Shaping an antibody Fv against a MarR family regulator

The binder covers a mostly helical surface of its target, a DNA-binding transcriptional regulator of the MarR family. This surface includes a helix bearing tyrosine, glutamine and arginines, a helix end that runs into a loop, and a stretch mixing acidic and small nonpolar side chains.

Target sequence: MTSTARSLDATELGAYFALIEASSLLRHAVEQQLGEVAGLSYVQFQLLATLGDAPGGSRRMTDLADGVVYSRSGLTYQAQTLERRGLVTRAPAPDDERSVTVSITDEGRAVLADVLPGHVGVVDDLLLAPLTRQDVETLAEILTRARDHMRRTPPRSAARRRRRAAGPGATT

Starting heavy-chain and light-chain variable domains: VH: EVQLVESGGGLVQPGGSLRLSCAASGFTIKYIVMHWVRQAPGKGLEWVSAILHRGGRTYYADSVKGRFTISRDNSKNTLYLQMNSLRAEDTAVYYCAREVLEVPDFDKSVWGQGTLVTVSS VL: DIQMTQSPSSLSASVGDRVTITCQASQDINVFLNWYQQKPGKAPKLLIYDASNLQTGVPSRFSGSGSGTDFTFTISSLQPEDIATYYCQQGLYWPYTFGQGTKVEIK

Folding the sequences together gives this model.
């Protein structure tokens, strides 16, 4: 800990809470839509969407980390859950039998096609509707800059963050 | 309200046939794995069959393979179990069940109330 | 086929007792193990999914642990309404399979 603790001013605090709260509200709404249409969680949808955009519909488990790694429950669990539903397949990677390749099935692509219009509708209605085009461009620029900064922290595999800061509990 | 309601149970002679239906409401079965599970009187639970998305893949317990056929009609949101060549040991309450789903704020497990199938002469 | 061996097949305990049921899979099933409660004349009710996750609305006295082949289900303080038969079920490999059940009674 350095000697001087920084306090957030009203604007900084407002921006921080607004980002957290807006993200939570949006995620809740998109999860409701995904659950109702296809019985998918947000994490499962992200995995399918990532695979759907991938060349050949396939990714190594190690390469899938970014969008889903936020959850410590592990990509293996989610991939196995989707495999039981027939939405993906899992196989040893061609060039490394210790690594697993996950591939979207035709059934998985069909599920994506059915959920995407409503998913986009939720994002449009909740996030984008009150924003001008300029607002959207500014939001994308600001959030991309912040996200890229966050991603430049030490790699998770090498980062043994000391338990110096026991974080406050998540809100309910 | 999420619900599964089985029907079509009854008394049938050995060697006979019966078709069970399971009507789903409150969710769409189209993209979800659906199961039949049975319980003989005084006995434990026995998994019988499952059908995956769009009915392309089906799975059966060895005890029923070749005699039972699981199917679904997505337009009616209904699961079926066609039971042929019935035997006394098929006597059970038959439940239809939805695959356990890990989706926040949704019922993770949904079971019907069951329908009794009795196979006796 | 994966065999699920559940122990004990029955037990009697007093209100307030800690109750432990074990379930052993014949092969590694990761965490894909569910625990169901079934009361007479009723459909099974999911209590624990994927080894350790408590279903919404299930009392916190119920818990599960384990991975691989060895799993444990615990009732920390047995209540009268917990009289039921409990089943483990593996859901990783086809065909899905259940343990034979554990009948829990109050003595």
């Amino acid at each position: 800990m350095t000697s001087t603790a920084r306090s957030l001013d009203a604007t900084e605090l407002g921006a921080y809470f607004a980002l957290i709260e807006a993200s939570s509200l949006l995620r809740h709404a998109v999860e409701q839509q995904l659950g109702e249409v296809a019985g998918l969680s947000y994490v499962q949808f992200q995995l399918l969407a990532t695979l759907g955009d991938a060349p050949g519909g396939s990714r190594r488990m190690t390469d899938l980390a970014d969008g889903v790694v936020y959850s410590r429950s592990g990509l293996t669990y989610q991939a196995q859950t989707l495999e039981r539903r027939g939405l993906v397949t899992r196989a040893p990677a061609p060039d490394d039998e210790r690594s697993v390749t996950v591939s979207i099935t035709d059934e998985g692509r069909a599920v994506l096609a059915d959920v995407l219009p409503g998913h986009v509708g939720v994002v449009d209605d909740l996030l984008l509707a009150p924003l001008t085009r300029q607002d959207v461009e500014t939001l994308a620029e600001i959030l991309t800059r912040a996200r890229d900064h966050m991603r430049r922290t030490p790699p998770r595999s090498a980062a043994r963050r000391r338990r110096r800061a026991a974080g406050p509990g998540a809100t309910t | 309200e999420v619900q599964l309601v089985e029907s079509g149970g009854g008394l049938v002679q050995p060697g006979g046939s019966l078709r069970l239906s399971c009507a789903a409401s409150g969710f769409t079965i189209k993209y979800i794995v659906m199961h039949w599970v049975r319980q003989a009187p005084g006995k434990g639970l026995e998994w019988v069959s499952a059908i995956l998305h769009r009915g392309g893949r089906t799975y059966y317990a060895d005890s029923v393979k070749g005699r039972f056929t699981i199917s679904r009609d997505n337009s009616k949101n209904t699961l079926y179990l066609q039971m042929n060549s019935l035997r006394a040991e098929d006597t059970a309450v038959y439940y239809c069940a939805r695959e356990v789903l890990e989706v926040p704020d949704f019922d993770k497990s949904v079971w019907g109330q069951g329908t009794l199938v009795t196979v006796s002469s | 086929d994966i065999q699920m061996t559940q122990s004990p097949s029955s037990l009697s305990a007093s209100v307030g007792d800690r109750v432990t049921i074990t379930c052993q899979a014949s092969q590694d099933i990761n965490v894909f193990l569910n625990w169901y409660q079934q009361k007479p004349g009723k459909a099974p009710k999911l209590l624990i999914y994927d080894a350790s996750n408590l279903q919404t609305g299930v009392p916190s006295r119920f818990s599960g642990s384990g991975s691989g082949t060895d799993f444990t289900f615990t009732i920390s303080s047995l209540q009268p309404e917990d009289i039921a038969t409990y089943y483990c079920q593996q859901g990783l490999y086809w065909p899905y399979t259940f343990g034979q059940g554990t009948k829990v009674e109050i003595k």

Numbering is sequential along each chain. All structures and outcomes here are computed predictions, not laboratory measurements. Each design makes one change to the best design so far, and only improvements are carried forward.

Design 1 puts threonine in place of heavy-chain Phe106, which rests against target Gly35. Does this variant gain or lose affinity compared with the starting design?

Result: It loses predicted affinity. Threonine makes no lasting contact, and although packing is added elsewhere, heavy-chain Arg57 loses its hydrogen bond to the target Gly86 backbone. A large ring probably reaches the surface over Gly35 where threonine cannot.

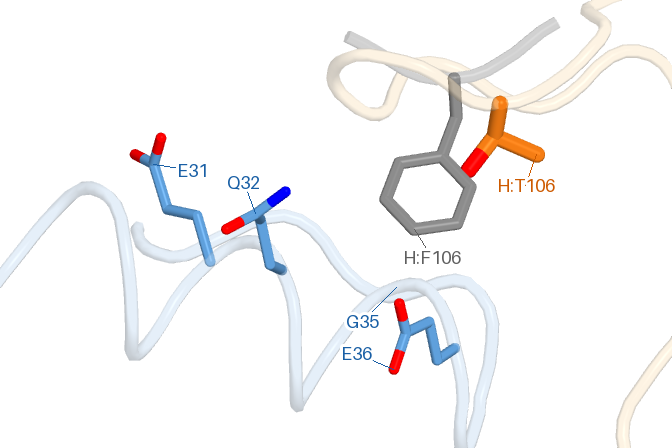
Threonine (orange) in place of heavy-chain Phe106 (gray), with target Gly35 and Glu36 (blue). The close-ups each come from a single predicted structure, whose polar contacts are dashed; the discussion ignores those that don't recur across predictions.

Design 2 puts methionine in place of heavy-chain Glu102, which hydrogen-bonds to and lies against target Tyr77. Does this weaken or strengthen the binder's grip?

Result: It greatly weakens the predicted grip. No reliable bound arrangement emerges, possibly because methionine cannot reproduce the carboxylate's hydrogen bonding.

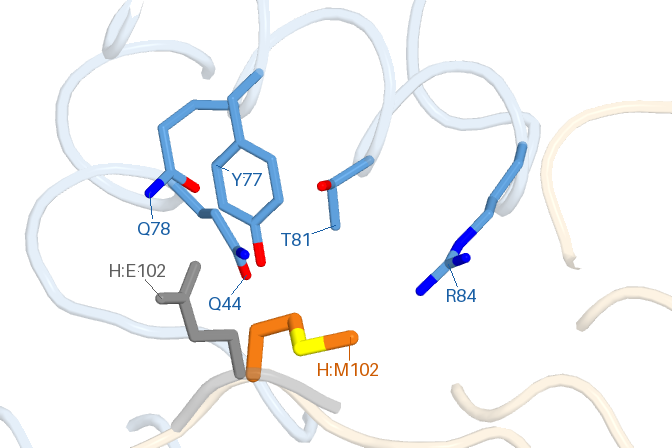
Methionine in place of heavy-chain Glu102, with target Gln44, Tyr77 and Gln78.

Design 3 puts glycine in place of light-chain Leu92, which packs against target Gln80. Is this variant better, worse or tied?

Result: Worse, as modelled. The binder cannot be placed with confidence. Removing the side chain may sacrifice packing and loosen the loop.

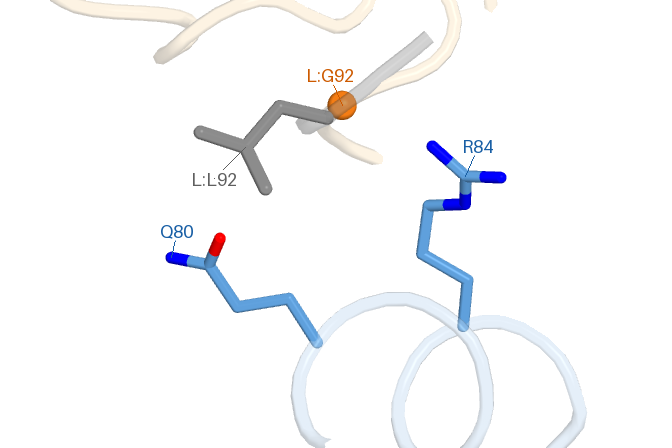
Glycine in place of light-chain Leu92, with target Gln80 and Arg84.

Design 4 puts tryptophan in place of heavy-chain Val33, which sits against target Arg85. What happens to affinity?

Result: Predicted affinity falls. Tryptophan keeps that contact and hydrogen-bonds to the target Arg84 backbone, while light-chain Tyr96 also bonds to Arg84. However, heavy-chain His53 and Arg57 lose contact with target Leu87 and Gly86, respectively, suggesting that the bulky ring disturbs the neighbouring loop.

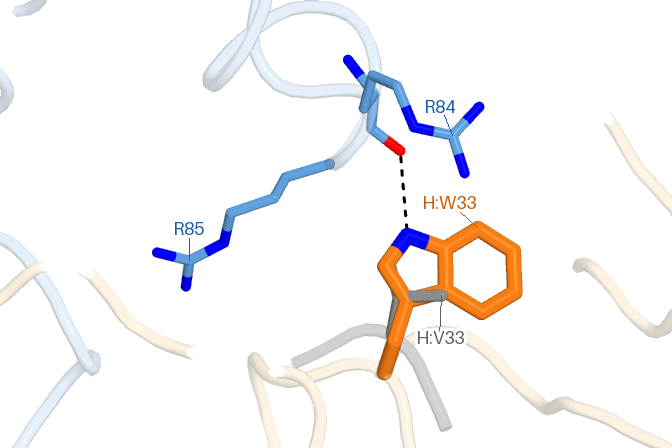
Tryptophan in place of heavy-chain Val33, with target Arg84 and Arg85.

Design 5 puts arginine in place of light-chain Trp94, a CDR-L3 residue that grazes target Arg84. Is this harmful or helpful?

Result: Helpful, the prediction suggests, and the change is kept. The new arginine hydrogen-bonds to the target Arg84 backbone. A long, flexible donor probably reaches a carbonyl that the rigid ring cannot.

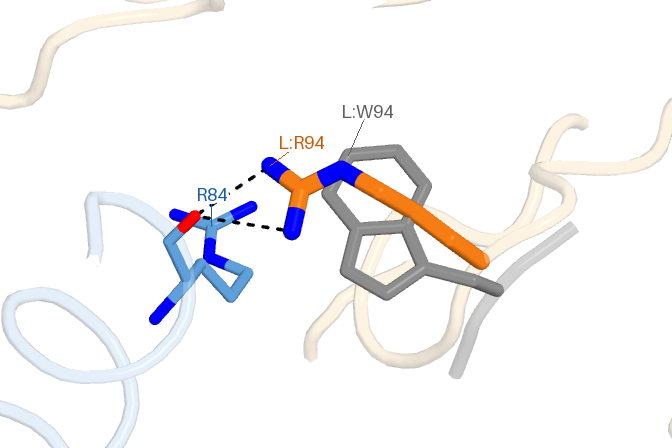
Arginine in place of light-chain Trp94, with target Arg84.

Design 6 puts tyrosine in place of light-chain Leu92, which now lies against target Gln80 and Arg84. How does this affect recognition of the target?

Result: Predicted recognition suffers. Tyrosine only brushes Arg84. Heavy-chain Glu99 loses its salt bridge to that residue, heavy-chain Val33 its packing against target Arg85, and light-chain Asn30 its hydrogen bond to target Gln80. Since glycine also fares worse, leucine's intermediate size seems to fit.

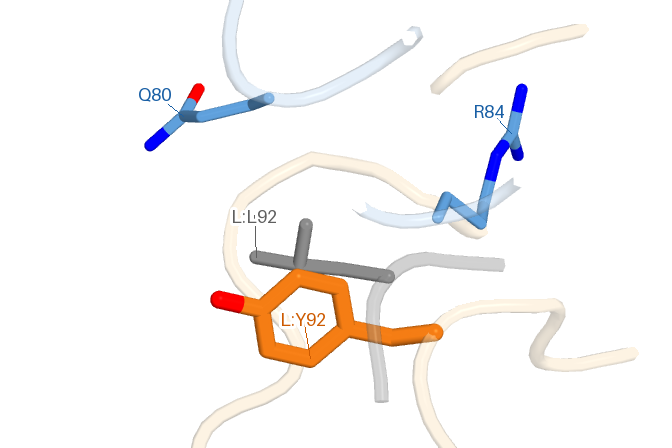
Tyrosine in place of light-chain Leu92, with target Gln80 and Arg84.

Design 7 puts serine in place of heavy-chain Gly56, which has no stable target contact. Does this variant gain or lose affinity compared with the best design so far?

Result: Neither; predicted affinity is about the same, so glycine stays. Serine meets target Glu107 and heavy-chain His53 meets target Val111, but these contacts apparently add little.

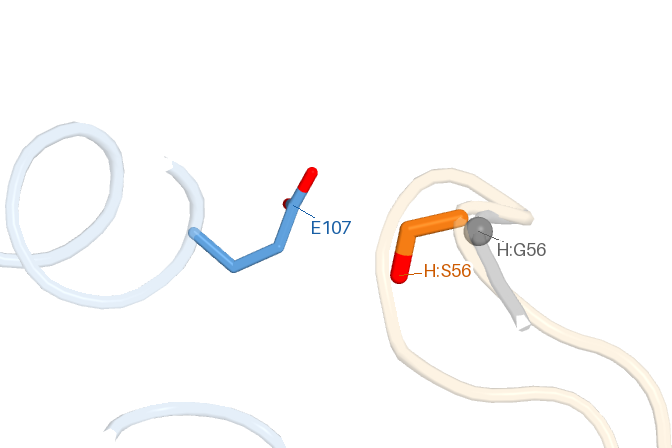
Serine in place of heavy-chain Gly56, with target Glu107.

Design 8 puts lysine in place of heavy-chain Glu99, which forms a salt bridge from CDR-H3 to target Arg84. Does the grip weaken or strengthen?

Result: The modelled grip weakens sharply, and the binder's placement becomes uncertain. Reversing the charge probably turns attraction to Arg84 into repulsion.

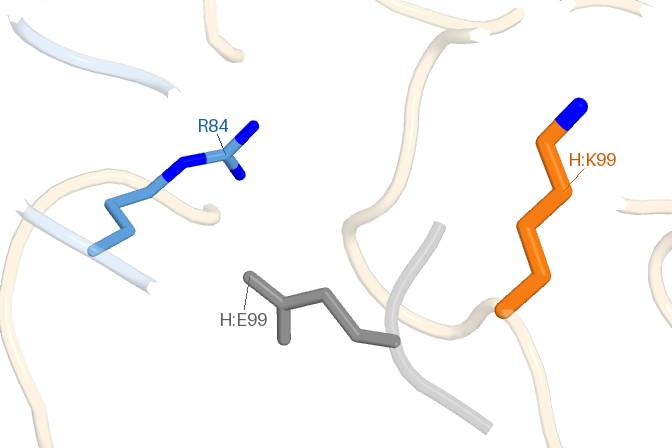
Lysine in place of heavy-chain Glu99, with target Arg84.

Design 9 puts serine in place of heavy-chain Leu101, which lightly touches target Gly39 and Arg85. Which tag fits: better, worse or tie?

Result: Worse, by prediction. Serine holds no stable contact, although heavy-chain Glu102 gains hydrogen bonds to target Gln44 and Gln78, and heavy-chain Val103 reaches target Ser41. The contacts do not explain the decline; leucine may help shape CDR-H3.

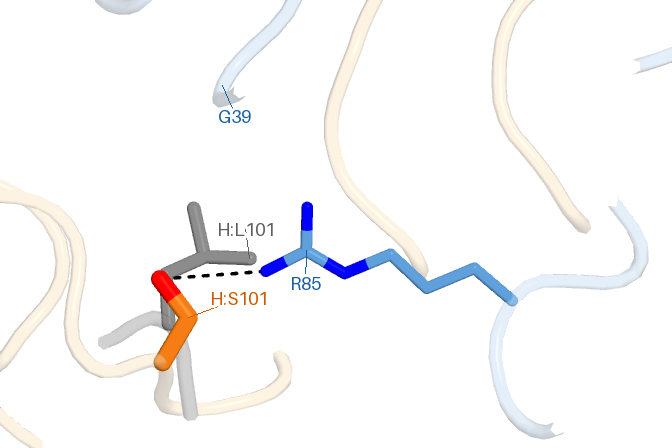
Serine in place of heavy-chain Leu101, with target Gly39 and Arg85.

Design 10 puts tyrosine in place of heavy-chain Phe106, which now covers target Gly35 and Glu36. What happens to affinity?

Result: Computed affinity holds roughly steady, and phenylalanine stays. Tyrosine still covers Gly35, though not Glu36. Set beside the threonine result, this suggests that the aromatic ring is what matters.

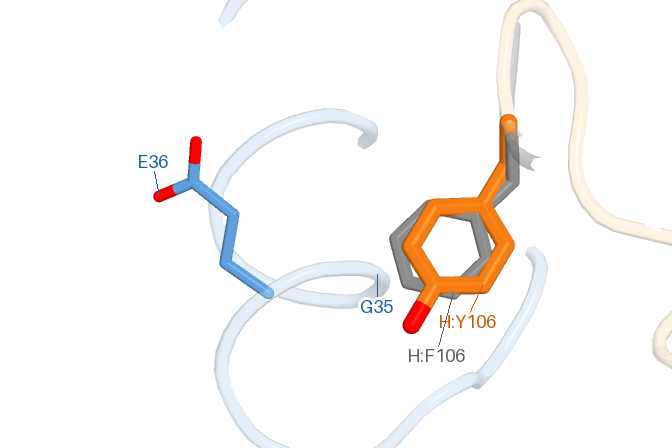
Tyrosine in place of heavy-chain Phe106, with target Gly35 and Glu36.

Design 11 puts aspartate in place of light-chain Phe32, which packs against target Tyr77, Gln80 and Arg84. Is this harmful or helpful?

Result: Very harmful, according to the prediction, which yields no trustworthy complex. Even near an arginine, a small acid probably cannot replace the ring's broad packing surface.

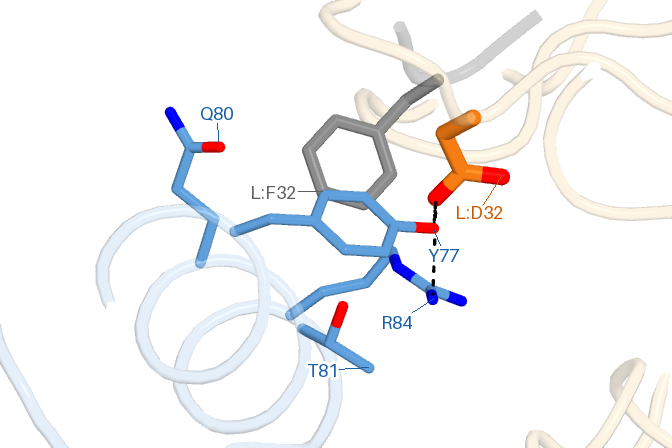
Aspartate in place of light-chain Phe32, with target Tyr77, Gln80 and Arg84.

Design 12 puts arginine in place of heavy-chain Val103, which rests on target loop residues Gly39 and Leu40. What is the effect on recognition?

Result: Modelled recognition suffers. Arginine keeps those contacts, adds target Gly35 and Ser41, and hydrogen-bonds to the Leu40 backbone. These gains leave the outcome unexplained, though partly burying a charge may be costly.

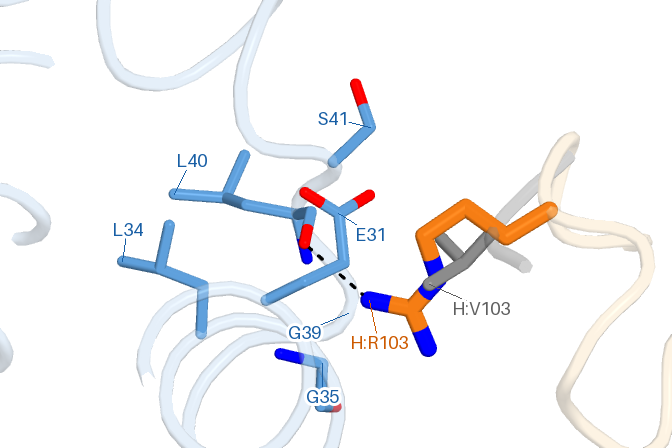
Arginine in place of heavy-chain Val103, with target Gly35, Gly39, Leu40 and Ser41.

Design 13 puts phenylalanine in place of heavy-chain Val100, which skims target Arg84. Does this variant gain or lose affinity?

Result: It loses predicted affinity. Phenylalanine also just skims Arg84, so the contacts offer no explanation. The ring might crowd its own loop.

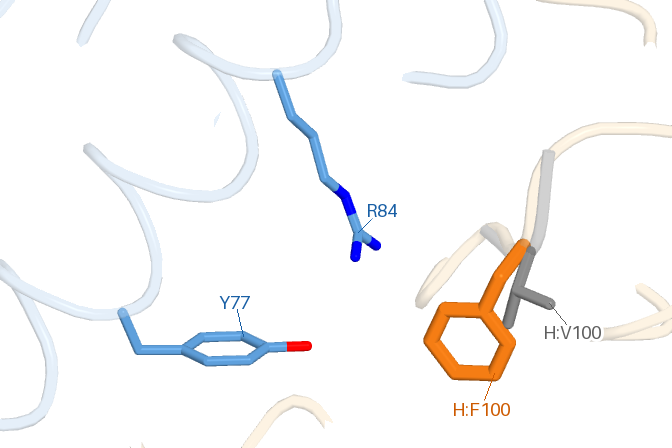
Phenylalanine in place of heavy-chain Val100, with target Tyr77 and Arg84.

Design 14 puts aspartate in place of light-chain Gly91, whose backbone hydrogen-bonds to target Arg84. Does this weaken or strengthen the grip?

Result: It strengthens the predicted grip and is carried forward alongside light-chain Arg94. Aspartate keeps the backbone bond and adds a salt bridge to Arg84, the likely source of the gain.

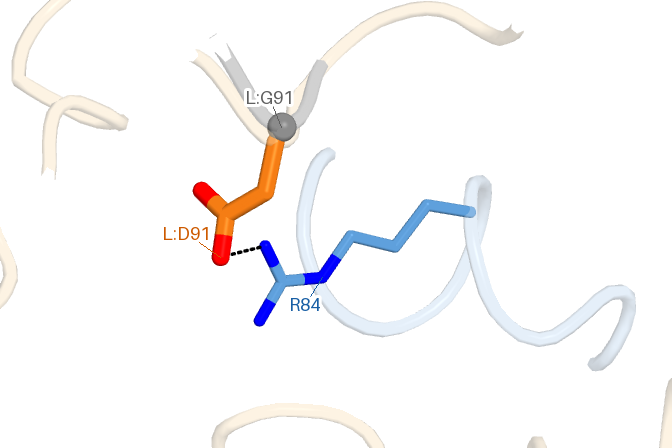
Aspartate in place of light-chain Gly91, with target Arg84.

Design 15 puts glycine in place of heavy-chain Arg54, which leans on target Ala110. Is this variant better, worse or tied?

Result: A predicted tie, so arginine stays. Glycine makes no lasting contact, suggesting that the packing against Ala110 contributes little.

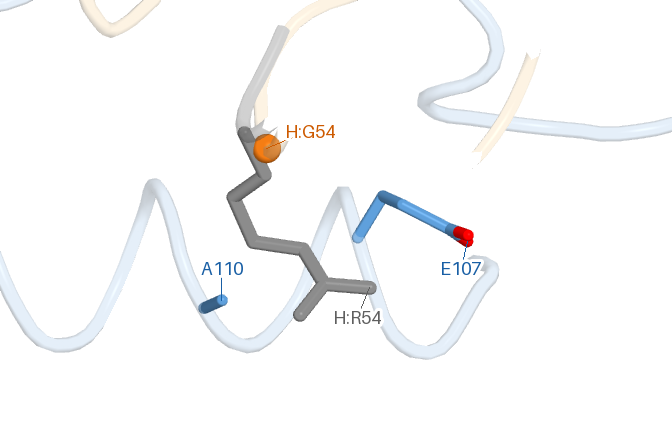
Glycine in place of heavy-chain Arg54, with target Glu107 and Ala110.

Design 16 puts asparagine in place of heavy-chain Thr28, a CDR-H1 residue without persistent target contact. What happens to affinity?

Result: Predicted affinity is essentially steady, and threonine stays. Asparagine does not engage the target either, which probably explains the tie.

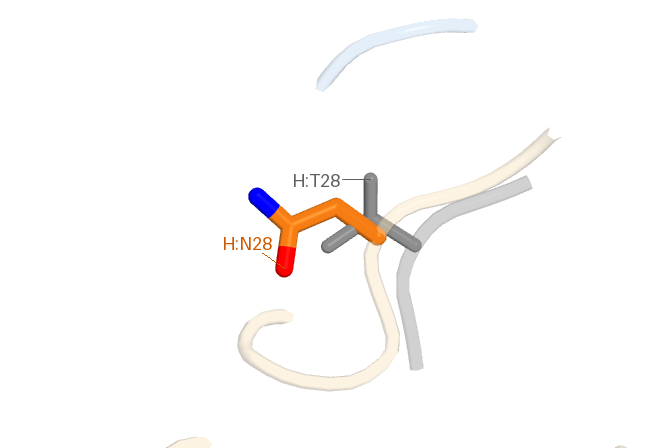
Asparagine in place of heavy-chain Thr28, with no target residue near enough to draw.

Design 17 puts glycine in place of heavy-chain His53, which packs against target Glu107 and Val111. Is this harmful or helpful?

Result: Helpful, as modelled, and the change is kept. Glycine only grazes Glu107, so its own contacts do not explain the gain. In the resulting complex, heavy-chain Arg54 forms salt bridges with target Glu107 and Asp114, so glycine may give CDR-H2 the room or flexibility to pair these charges.

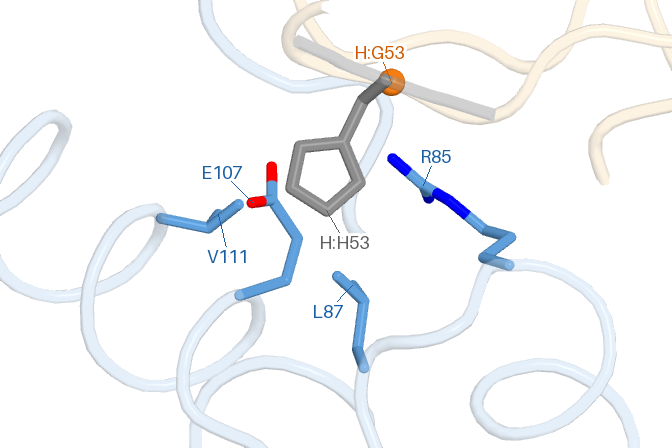
Glycine in place of heavy-chain His53, with target Glu107 and Val111.

The best design overall combines light-chain Asp91 and Arg94 with heavy-chain Gly53. It is predicted to be far better than the start, with a confidently modelled interface.

Final sequences: VH: EVQLVESGGGLVQPGGSLRLSCAASGFTIKYIVMHWVRQAPGKGLEWVSAILGRGGRTYYADSVKGRFTISRDNSKNTLYLQMNSLRAEDTAVYYCAREVLEVPDFDKSVWGQGTLVTVSS VL: DIQMTQSPSSLSASVGDRVTITCQASQDINVFLNWYQQKPGKAPKLLIYDASNLQTGVPSRFSGSGSGTDFTFTISSLQPEDIATYYCQQDLYRPYTFGQGTKVEIK

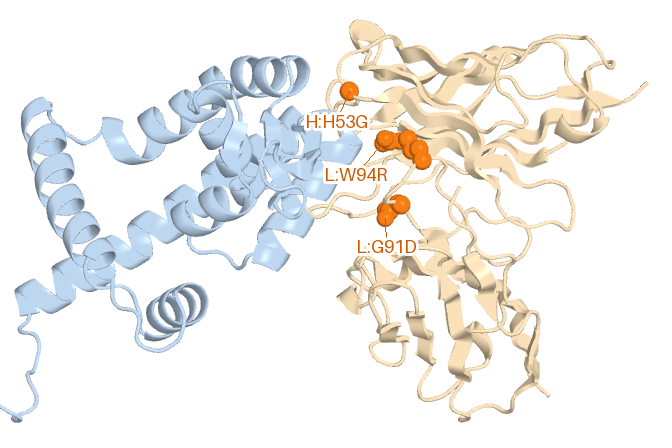
The final complex, with the target pale blue, the binder pale orange and side chains that differ from the start as orange spheres.

The predictions favor a binder built around target Arg84, with acids at heavy-chain 99 and light-chain 91 to pair with its charge and a flexible donor at light-chain 94 to reach its backbone. Along the same helix, they favor an aromatic ring at light-chain 32, leucine at light-chain 92 and compact valine at heavy-chain 33. Glutamate is strongly preferred to methionine at heavy-chain 102, although it is not among the final design's main contacts.

Around target Gly35 to Leu40, they favor an aromatic ring at heavy-chain 106 and a small nonpolar side chain at heavy-chain 103. Near target Glu107 and Asp114, they favor glycine at heavy-chain 53, possibly to free the neighbouring arginine. Heavy-chain Tyr31 and light-chain Asn30 and Asp50 also supply hydrogen bonds, though no change tests them.

The predictions argue against reversing the charge at heavy-chain 99, stripping away packing at light-chain 32 or 92, trading heavy-chain Leu101 for a small polar residue, and adding bulk at heavy-chain 33, 100 or 103 or light-chain 92, even where the larger side chain makes new contacts.